# Mutating a nanobody against a helix-turn-helix regulator

The target was a helix-turn-helix transcriptional regulator from Neisseriaceae, possibly a single domain of it.

Target sequence: MKINEKIKWIRERSGLSQEGMAEKLGLATSTYSKMEQGRINISLQRLEKIASILGMNTVDLLENGGHLVCLVSENNSSNYYGVSAELSAELERYKLMLQHKDELIEKQRELLEQQKRELAALNEIIALMKGRSS

Starting nanobody, numbered sequentially rather than by an antibody scheme: EVQLQASGGGLVQAGGSLRLSCAASRSIFGIVGRGWYRQAPGKQRELVASINNNGDTNYPDSVKGRFAISRDNAENTVYLQMNSLKPEDTAVYYCNTFTVSPREFWGQGTQVTVSS

In silico complex, binder last:
């Protein structure tokens, strides 16, 4: 589903009119209507505002990550999308979070391996204690 | 499979109140919002209340100030409080959940009848 179609689908089910959306975005209703029709491109900054109005993360609207690259490259048709500084910063935040989570997982893996060694050592002690009784 | 169960309908006198509830059989991932719709005989289904993840609500003018949607995320339940009911509110009421995918889930209808 194209992003303009997805926005329309969600707006309708959210009970928001095109006029209501346009007012919240500071746009003429006709301008917003053309965005939903795909007749004009939606800037990433506007997309972020639209997502906020709809109670969504911008990434959820852009679910197909390849579309971000395609949107940037469509500037030769009078309609232009760009990757905003805000979306770039959000992607960097996720990248950093993933890096931190990877580091935590590695530390947890190391702790688990240590606990496994301790359990193996205790089990050997238990086996020796049982073997003494025979 | 997710099932939405709507309940709370019935017969009520004009000026009265009813509270509808809609429970999901299991958690739904990727929820963008929830809503209540109604359909009177021979008429198109119309949205009467919506609520999004921010808690923002929307109502058409025909019910604004009389109807209130709310949710209980812990119980996967959404409610519609209907006050100052009028005979023109008589309809089958349906609950709805919609997701980022997009996917749309519908409950079975519950009849609301408002007598004059």
């Amino acid at each position: 589903m194209k992003i303009n179609e997805k926005i329309k689908w969600i707006r309708e089910r959210s009970g928001l009119s095109q006029e209501g959306m346009a007012e919240k975005l500071g746009l003429a209703t006709s301008t917003y209507s053309k965005m939903e029709q795909g007749r004009i491109n939606i800037s990433l900054q506007r997309l972020e505002k639209i997502a906020s109005i709809l109670g969504m993360n911008t990434v959820d609207l852009l679910e197909n990550g390849g579309h971000l690259v395609c949107l940037v490259s469509e500037n030769n048709s009078s309609n232009y999308y760009g990757v905003s500084a805000e979306l770039s910063a959000e992607l960097e935040r996720y990248k950093l979070m993933l890096q931190h989570k990877d580091e935590l997982i590695e530390k947890q893996r190391e702790l688990l391996e240590q606990q496994k060694r301790e359990l193996a050592a205790l089990n050997e002690i238990i086996a020796l204690m049982k073997g003494r009784s025979s | 499979e997710v099932q939405l169960q709507a309940s709370g309908g019935g017969l009520v006198q004009a000026g009265g109140s009813l509270r509808l509830s809609c429970a999901a059989s299991r958690s739904i991932f990727g929820i963008v919002g929830r809503g209540w719709y109604r359909q009177a005989p021979g008429k198109q289904r119309e949205l009467v209340a919506s609520i999004n993840n921010n808690g923002d609500t929307n109502y058409p003018d025909s019910v604004k100030g009389r109807f209130a949607i709310s949710r209980d995320n812990a119980e996967n339940t959404v409610y519609l409080q209907m006050n100052s009911l009028k005979p023109e509110d008589t309809a089958v009421y349906y609950c709805n959940t919609f997701t980022v995918s997009p996917r749309e889930f519908w409950g079975q209808g519950t009849q609301v009848t408002v007598s004059s």

All structures and binding outcomes here are computed predictions, with no affinity measurements behind them.

## 1. Mutant N58L/F98L

Asn58 in CDR2 hydrogen-bonded to the backbone of the target's Ser14 and lay against Gly15 and Leu16. Phe98 in CDR3 rested on the target's Trp9 and Arg13. Replacing both with leucine yielded a far looser predicted binder, and the starting design was kept.

The mutant could not be placed reliably on the target. Leucine has neither a hydrogen-bonding side chain nor a flat ring, so either loss could have been responsible.

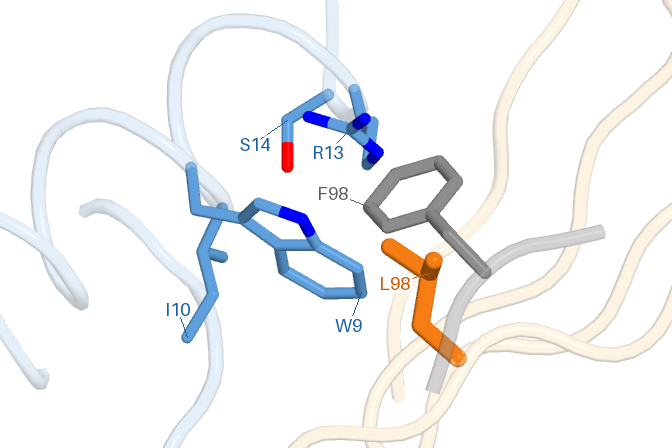
F98L beside the target's Trp9, Ile10, Arg13 and Ser14, with the old side chain gray, the new one orange and target residues blue. Only one of the repeated predictions is pictured each time, with dashes for its possible hydrogen bonds; the description keeps to bonds found in a majority of the models.

## 2. Mutant N52A/F98M

Asn52 in CDR2 only grazed the target's Ile53, Leu54 and Gly55, while Phe98 lay on Trp9 and Arg13. The N52A/F98M mutant looked, in the prediction, like a much worse binder than the starting design and was dropped.

Again no dependable binding geometry emerged. Both mutants so far had removed Phe98, suggesting that its ring mattered, although neither isolated it.

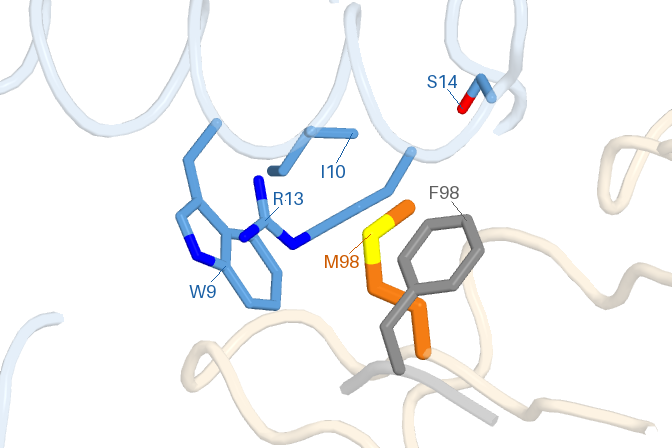
F98M with the target's Trp9, Ile10, Arg13 and Ser14.

## 3. Mutant V100Y

Val100 in CDR3 made a backbone hydrogen bond to the target's Lys6 and touched Met56 and Asp60. Introducing V100Y was predicted to raise binding, and this became the best design so far.

Tyr100 retained the backbone bond and lay against the target's Asp60 and Glu63. The larger side chain probably covered more surface, with a hydroxyl group that suited these acidic surroundings.

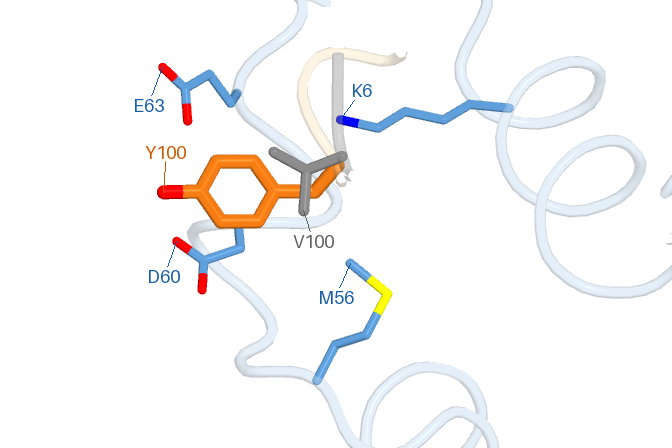
V100Y with the target's Lys6, Met56, Asp60 and Glu63.

## 4. Mutant N52Q/Y100R

Asn52, at the fringe of the target's Ile53 to Gly55, was lengthened to glutamine. Tyr100, bonded to the target's Lys6 and touching Asp60 and Glu63, became arginine. The computed outcome was essentially no change in binding, so V100Y remained the best design so far.

Gln52 hydrogen-bonded to the backbone of the target's Ile53 and Leu54. Arg100 kept the Lys6 bond and formed salt bridges with Asp60 and Glu63. Polar groups must give up water to pair, which may explain why these new bonds brought no net gain.

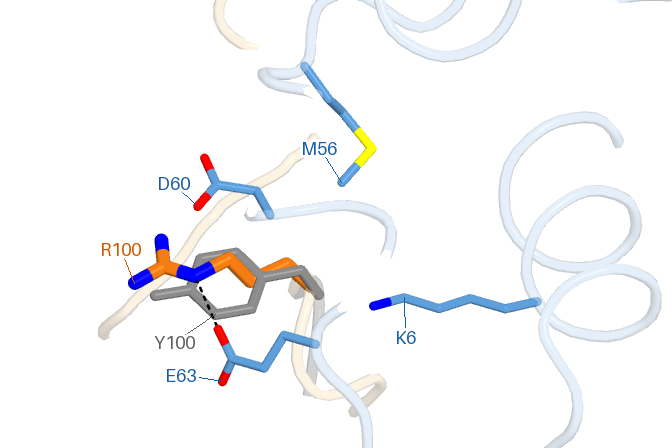
Y100R with the target's Lys6, Met56, Asp60 and Glu63, the old binder overlaid on the new pose.

## 5. Mutant N52L/S101R

Asn52 still only skimmed the target, and Ser101 in CDR3 brushed the target's Asn64. When N52L/S101R was introduced, predicted binding improved, and both mutations were carried forward with V100Y.

Leu52 settled against the target's Ser14 and Leu54, whereas Arg101 made only glancing contact with Glu63 and Gln99. Hydrophobic packing by leucine was a plausible source of the gain, but arginine's charge near an acidic residue could also have helped.

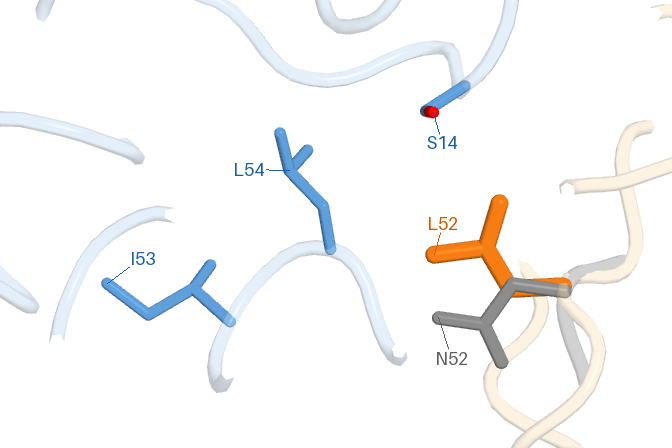
N52L with the target's Ser14, Ile53 and Leu54, the old binder overlaid on the new pose.

## 6. Mutant E104M

Glu104 in CDR3 lay against the target's Trp9 and Arg13 and formed a salt bridge with the latter. In the E104M mutant, the modelled association was far weaker than in the best design so far, and glutamate was retained.

Met104 touched the same residues but could not make the salt bridge. Because the packing survived, this single mutation pointed to the negative charge as the important feature.

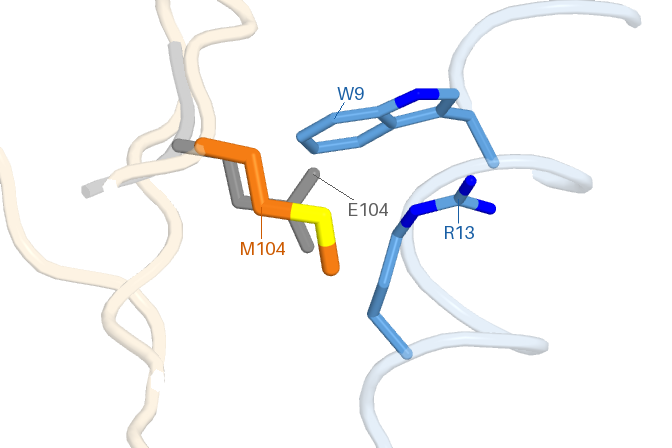
E104M with the target's Trp9 and Arg13.

## 7. Mutant S50D/Y100G

Ser50 in CDR2 sat against the target's Ser14 and hydrogen-bonded to its backbone. Tyr100, still bonded to the target's Lys6, now rested on Met56 and Asp60. S50D/Y100G yielded a much looser predicted binder and was discarded.

The complex could not be modelled with confidence. Aspartate may have put an unpaired charge into a close contact, while glycine removed the ring and probably loosened CDR3. Their effects could not be separated.

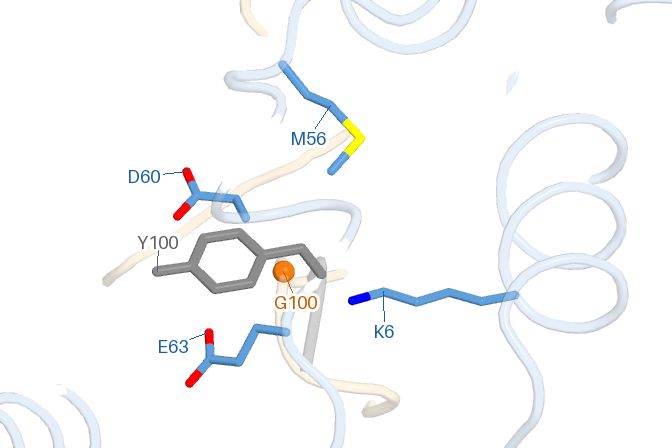
Y100G with the target's Lys6, Met56, Asp60 and Glu63, the mutant overlaid on the earlier pose.

## 8. Mutant S50N

Ser50, the partner of the target's Ser14, was next changed alone to asparagine. This mutant looked like a worse binder in the prediction, and serine stayed.

Asn50 preserved both the hydrogen bond and the packing, so the contacts did not explain the decline. The site may simply have favored a smaller side chain.

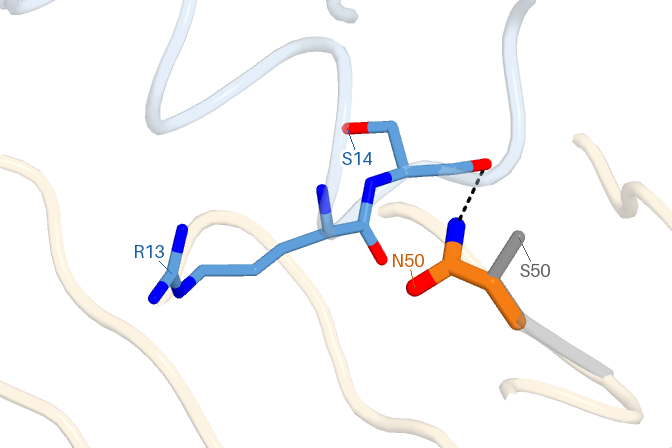
S50N with the target's Arg13 and Ser14, the old binder overlaid on the new pose.

## 9. Mutant R26S/N58H

Arg26 in CDR1 touched the target's Glu106, and Asn58 engaged Ser14, Gly15 and Leu16. Introducing R26S/N58H was predicted to leave binding intact, and neither mutation was adopted.

Ser26 had no lasting contact, while His58 reproduced asparagine's interactions, including the bond to the target's Ser14 backbone. Unless the mutations offset each other, Arg26 contributed little, and histidine could stand in because, unlike leucine, its side chain can hydrogen-bond.

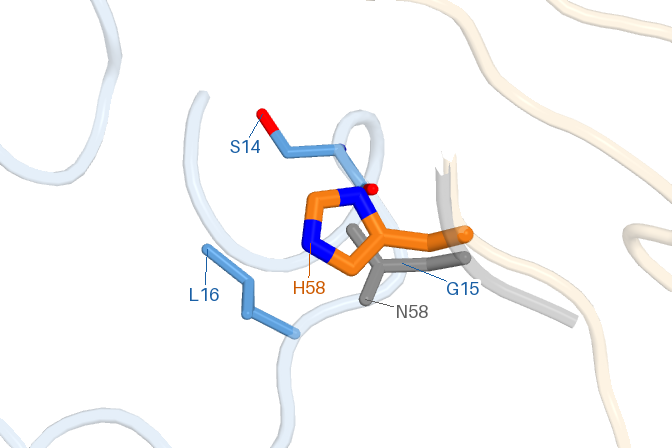
N58H with the target's Ser14, Gly15 and Leu16.

## 10. Mutant I28N/L52Y

Ile28 in CDR1, which had no persistent contact with the target, became asparagine. Leu52, seated on the target's Ser14 and Leu54, became tyrosine. The computed outcome was a steep decline in binding, and the pair was rejected.

No credible bound arrangement was found. Tyrosine may have been too bulky, although losing Ile28 could also have disturbed the shape of CDR1.

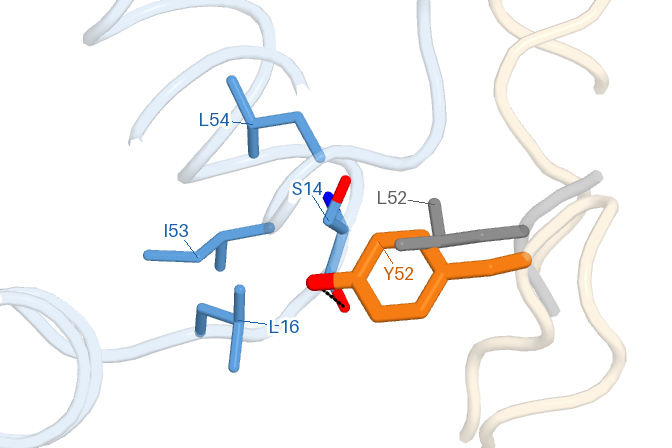
L52Y with the target's Ser14, Leu16, Ile53 and Leu54.

## 11. Mutant F29Y

Phe29 in CDR1 made only slight contact with the target's Asp102. When F29Y was introduced into the best design so far, predicted binding was essentially unchanged, and the mutation was not kept.

Tyr29 did not consistently reach the target, so its added hydroxyl apparently found no partner there.

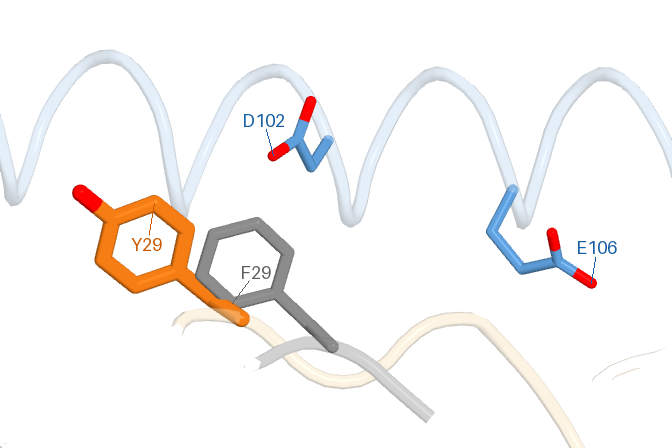
F29Y with the target's Asp102 and Glu106.

## 12. Mutant D56F/R101A

Asp56 in CDR2 brushed the target's Ile53, and Arg101 lightly touched Glu63 and Gln99. In the D56F/R101A mutant, the modelled association was weaker, and both mutations were set aside.

Phe56 made no stable contact, and Ala101 only skimmed the target's Glu63 and Gly65. Such marginal contacts explained little, though an exposed hydrophobic ring or the loss of positive charge near Glu63 might have been costly.

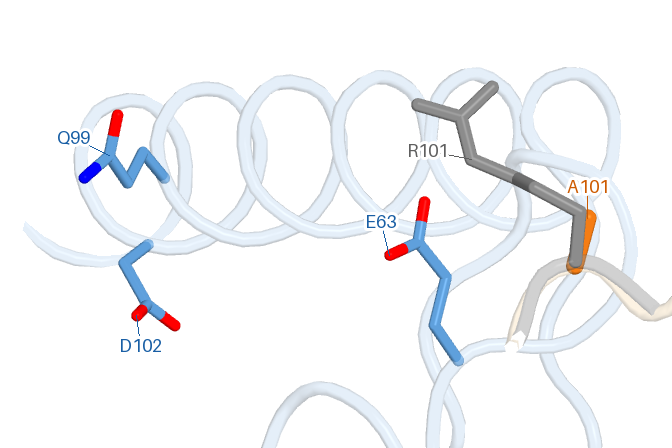
R101A with the target's Glu63, Gln99 and Asp102.

## 13. Mutant F29K

Phe29, lying just within reach of the target's Asp102, was changed to lysine. This yielded a predicted binder equivalent to the best design so far, which was retained.

Lys29 formed no lasting contact despite the nearby acidic residues. Opposite charges on an exposed edge often remain solvated rather than pairing.

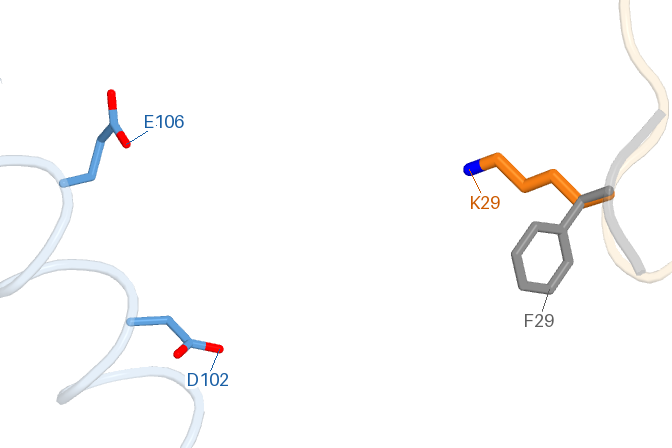
F29K with the target's Asp102 and Glu106.

## 14. Mutant R101L/P102Q

Arg101 grazed the target's Glu63 and Gln99, and its neighbor Pro102 rested on the target's Met1 and Trp9. The R101L/P102Q mutant looked like a worse binder in the prediction and was not pursued.

Leu101 lay against the target's Glu63, and Gln102 touched Met1, Lys6 and Trp9, but the binder's Tyr100 lost its contact with Met56. Removing the rigid proline may have shifted the loop. Alternatively, losing Arg101, as in mutant 12, may have mattered.

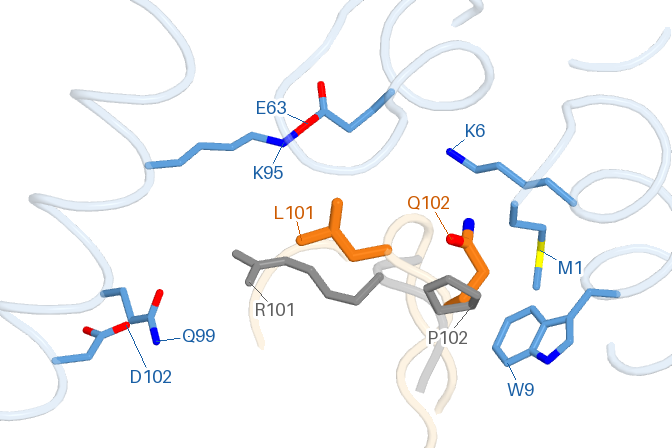
R101L/P102Q with the target's Met1, Lys6, Trp9, Glu63, Lys95, Gln99 and Asp102.

## 15. Mutant D56N/F98P

Asp56 sat at the edge of the target's Ile53, and Phe98 lay on Trp9 and Arg13. Introducing D56N/F98P was predicted to lower binding sharply, so the best design so far stood.

Asn56 had no regular contact. Pro98 still touched the target's Trp9 and Arg13, but Tyr100 again came away from Met56. Proline probably both distorted CDR3 and replaced the aromatic face poorly, although a contribution from D56N could not be excluded.

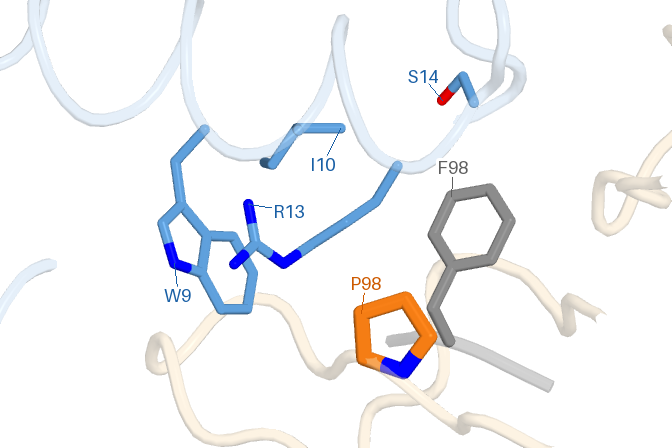
F98P with the target's Trp9, Ile10, Arg13 and Ser14.

## 16. Mutant S50N/L52V

Ser50, hydrogen-bonded to the target's Ser14, became asparagine, and Leu52, resting on Ser14 and Leu54, became valine. The computed outcome was a large decline in binding, and neither mutation was kept.

Asn50 now bonded to the backbone of the target's Arg13, and Val52 scarcely reached Ser14 and Leu54. The drop exceeded that for S50N alone, suggesting that valine was too short to replace leucine.

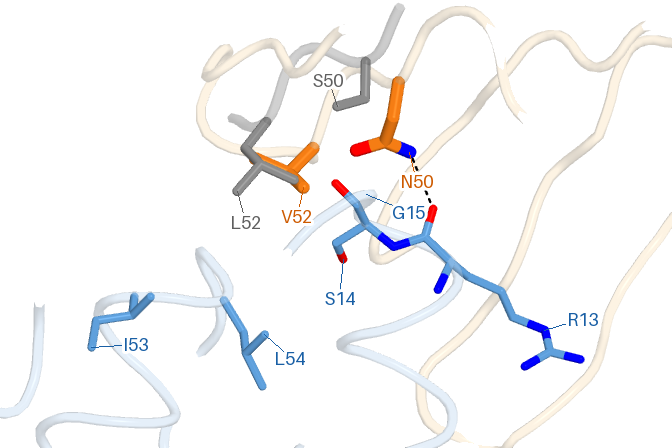
S50N/L52V with the target's Arg13, Ser14, Gly15, Ile53 and Leu54.

## 17. Mutant L52Y

Leu52, in contact with the target's Ser14 and Leu54, was changed to tyrosine with Ile28 left in place. When L52Y was introduced alone, predicted binding was greatly weakened, and leucine was retained.

As with mutant 10, no trustworthy complex was obtained, so L52Y was sufficient to account for that earlier result. The site probably lacked room for an aromatic ring.

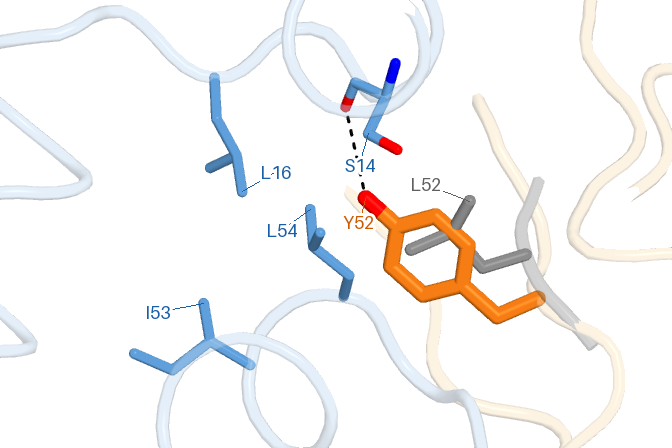
L52Y with the target's Ser14, Leu16, Ile53 and Leu54.

## 18. Mutant F29S/I31A

In CDR1, Phe29 brushed the target's Asp102, and Ile31 had no sustained contact. In the F29S/I31A mutant, the modelled association was about as strong as in the best design so far, which was kept.

Neither smaller residue engaged the target. Together with F29Y and F29K, this suggested that these side chains added little to the interface.

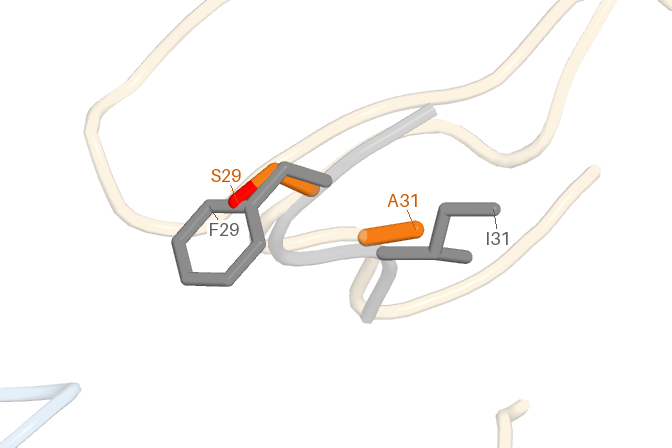
F29S/I31A, with the old binder overlaid on the new pose and no target residue close enough to draw.

## What the predictions favor for this target

The best design overall was mutant 5, carrying N52L/V100Y/S101R. It was predicted to bind far better than the starting nanobody, with a confidently modelled interface.

Final sequence: EVQLQASGGGLVQAGGSLRLSCAASRSIFGIVGRGWYRQAPGKQRELVASILNNGDTNYPDSVKGRFAISRDNAENTVYLQMNSLKPEDTAVYYCNTFTYRPREFWGQGTQVTVSS

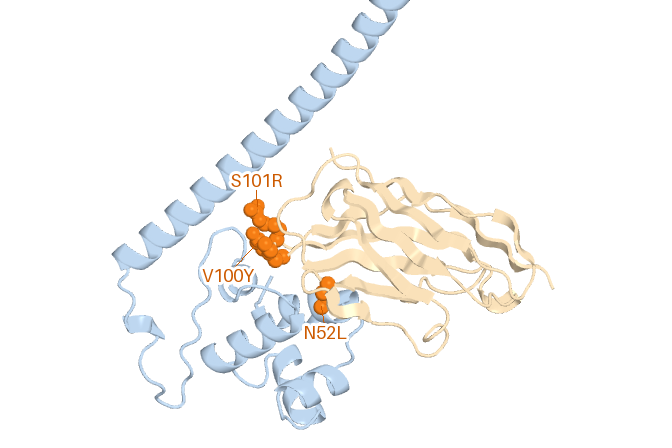
The final complex, with the target pale blue, the binder pale orange and side chains that differ from the start as orange spheres.

In CDR3, the predictions favored a negative charge at position 104 to pair with the target's Arg13, and Phe98 against Trp9 and Arg13, although Phe98 was never mutated alone. Position 100 bonded through its backbone to the target's Lys6 and did best with a large side chain near Met56 and Asp60: tyrosine surpassed valine, and arginine appeared comparable in a double mutant. Arg101 and Pro102 seemed worth keeping, on less direct evidence.

In CDR2, the predictions favored a small serine at position 50 and a hydrogen-bonding asparagine or histidine at 58, both engaging the backbone of the target's Ser14. Position 52 suited a medium-sized hydrophobic leucine against the target's Ser14 and Leu54. In CDR1, positions 26, 29 and 31 appeared tolerant, while Val32, which touched the target's Met56, went untested.

The changes to avoid, by these predictions, were removing the charge at 104 or the ring at 98, enlarging Ser50, and placing tyrosine or probably valine at 52. Additional polar contacts did not by themselves ensure tighter predicted binding.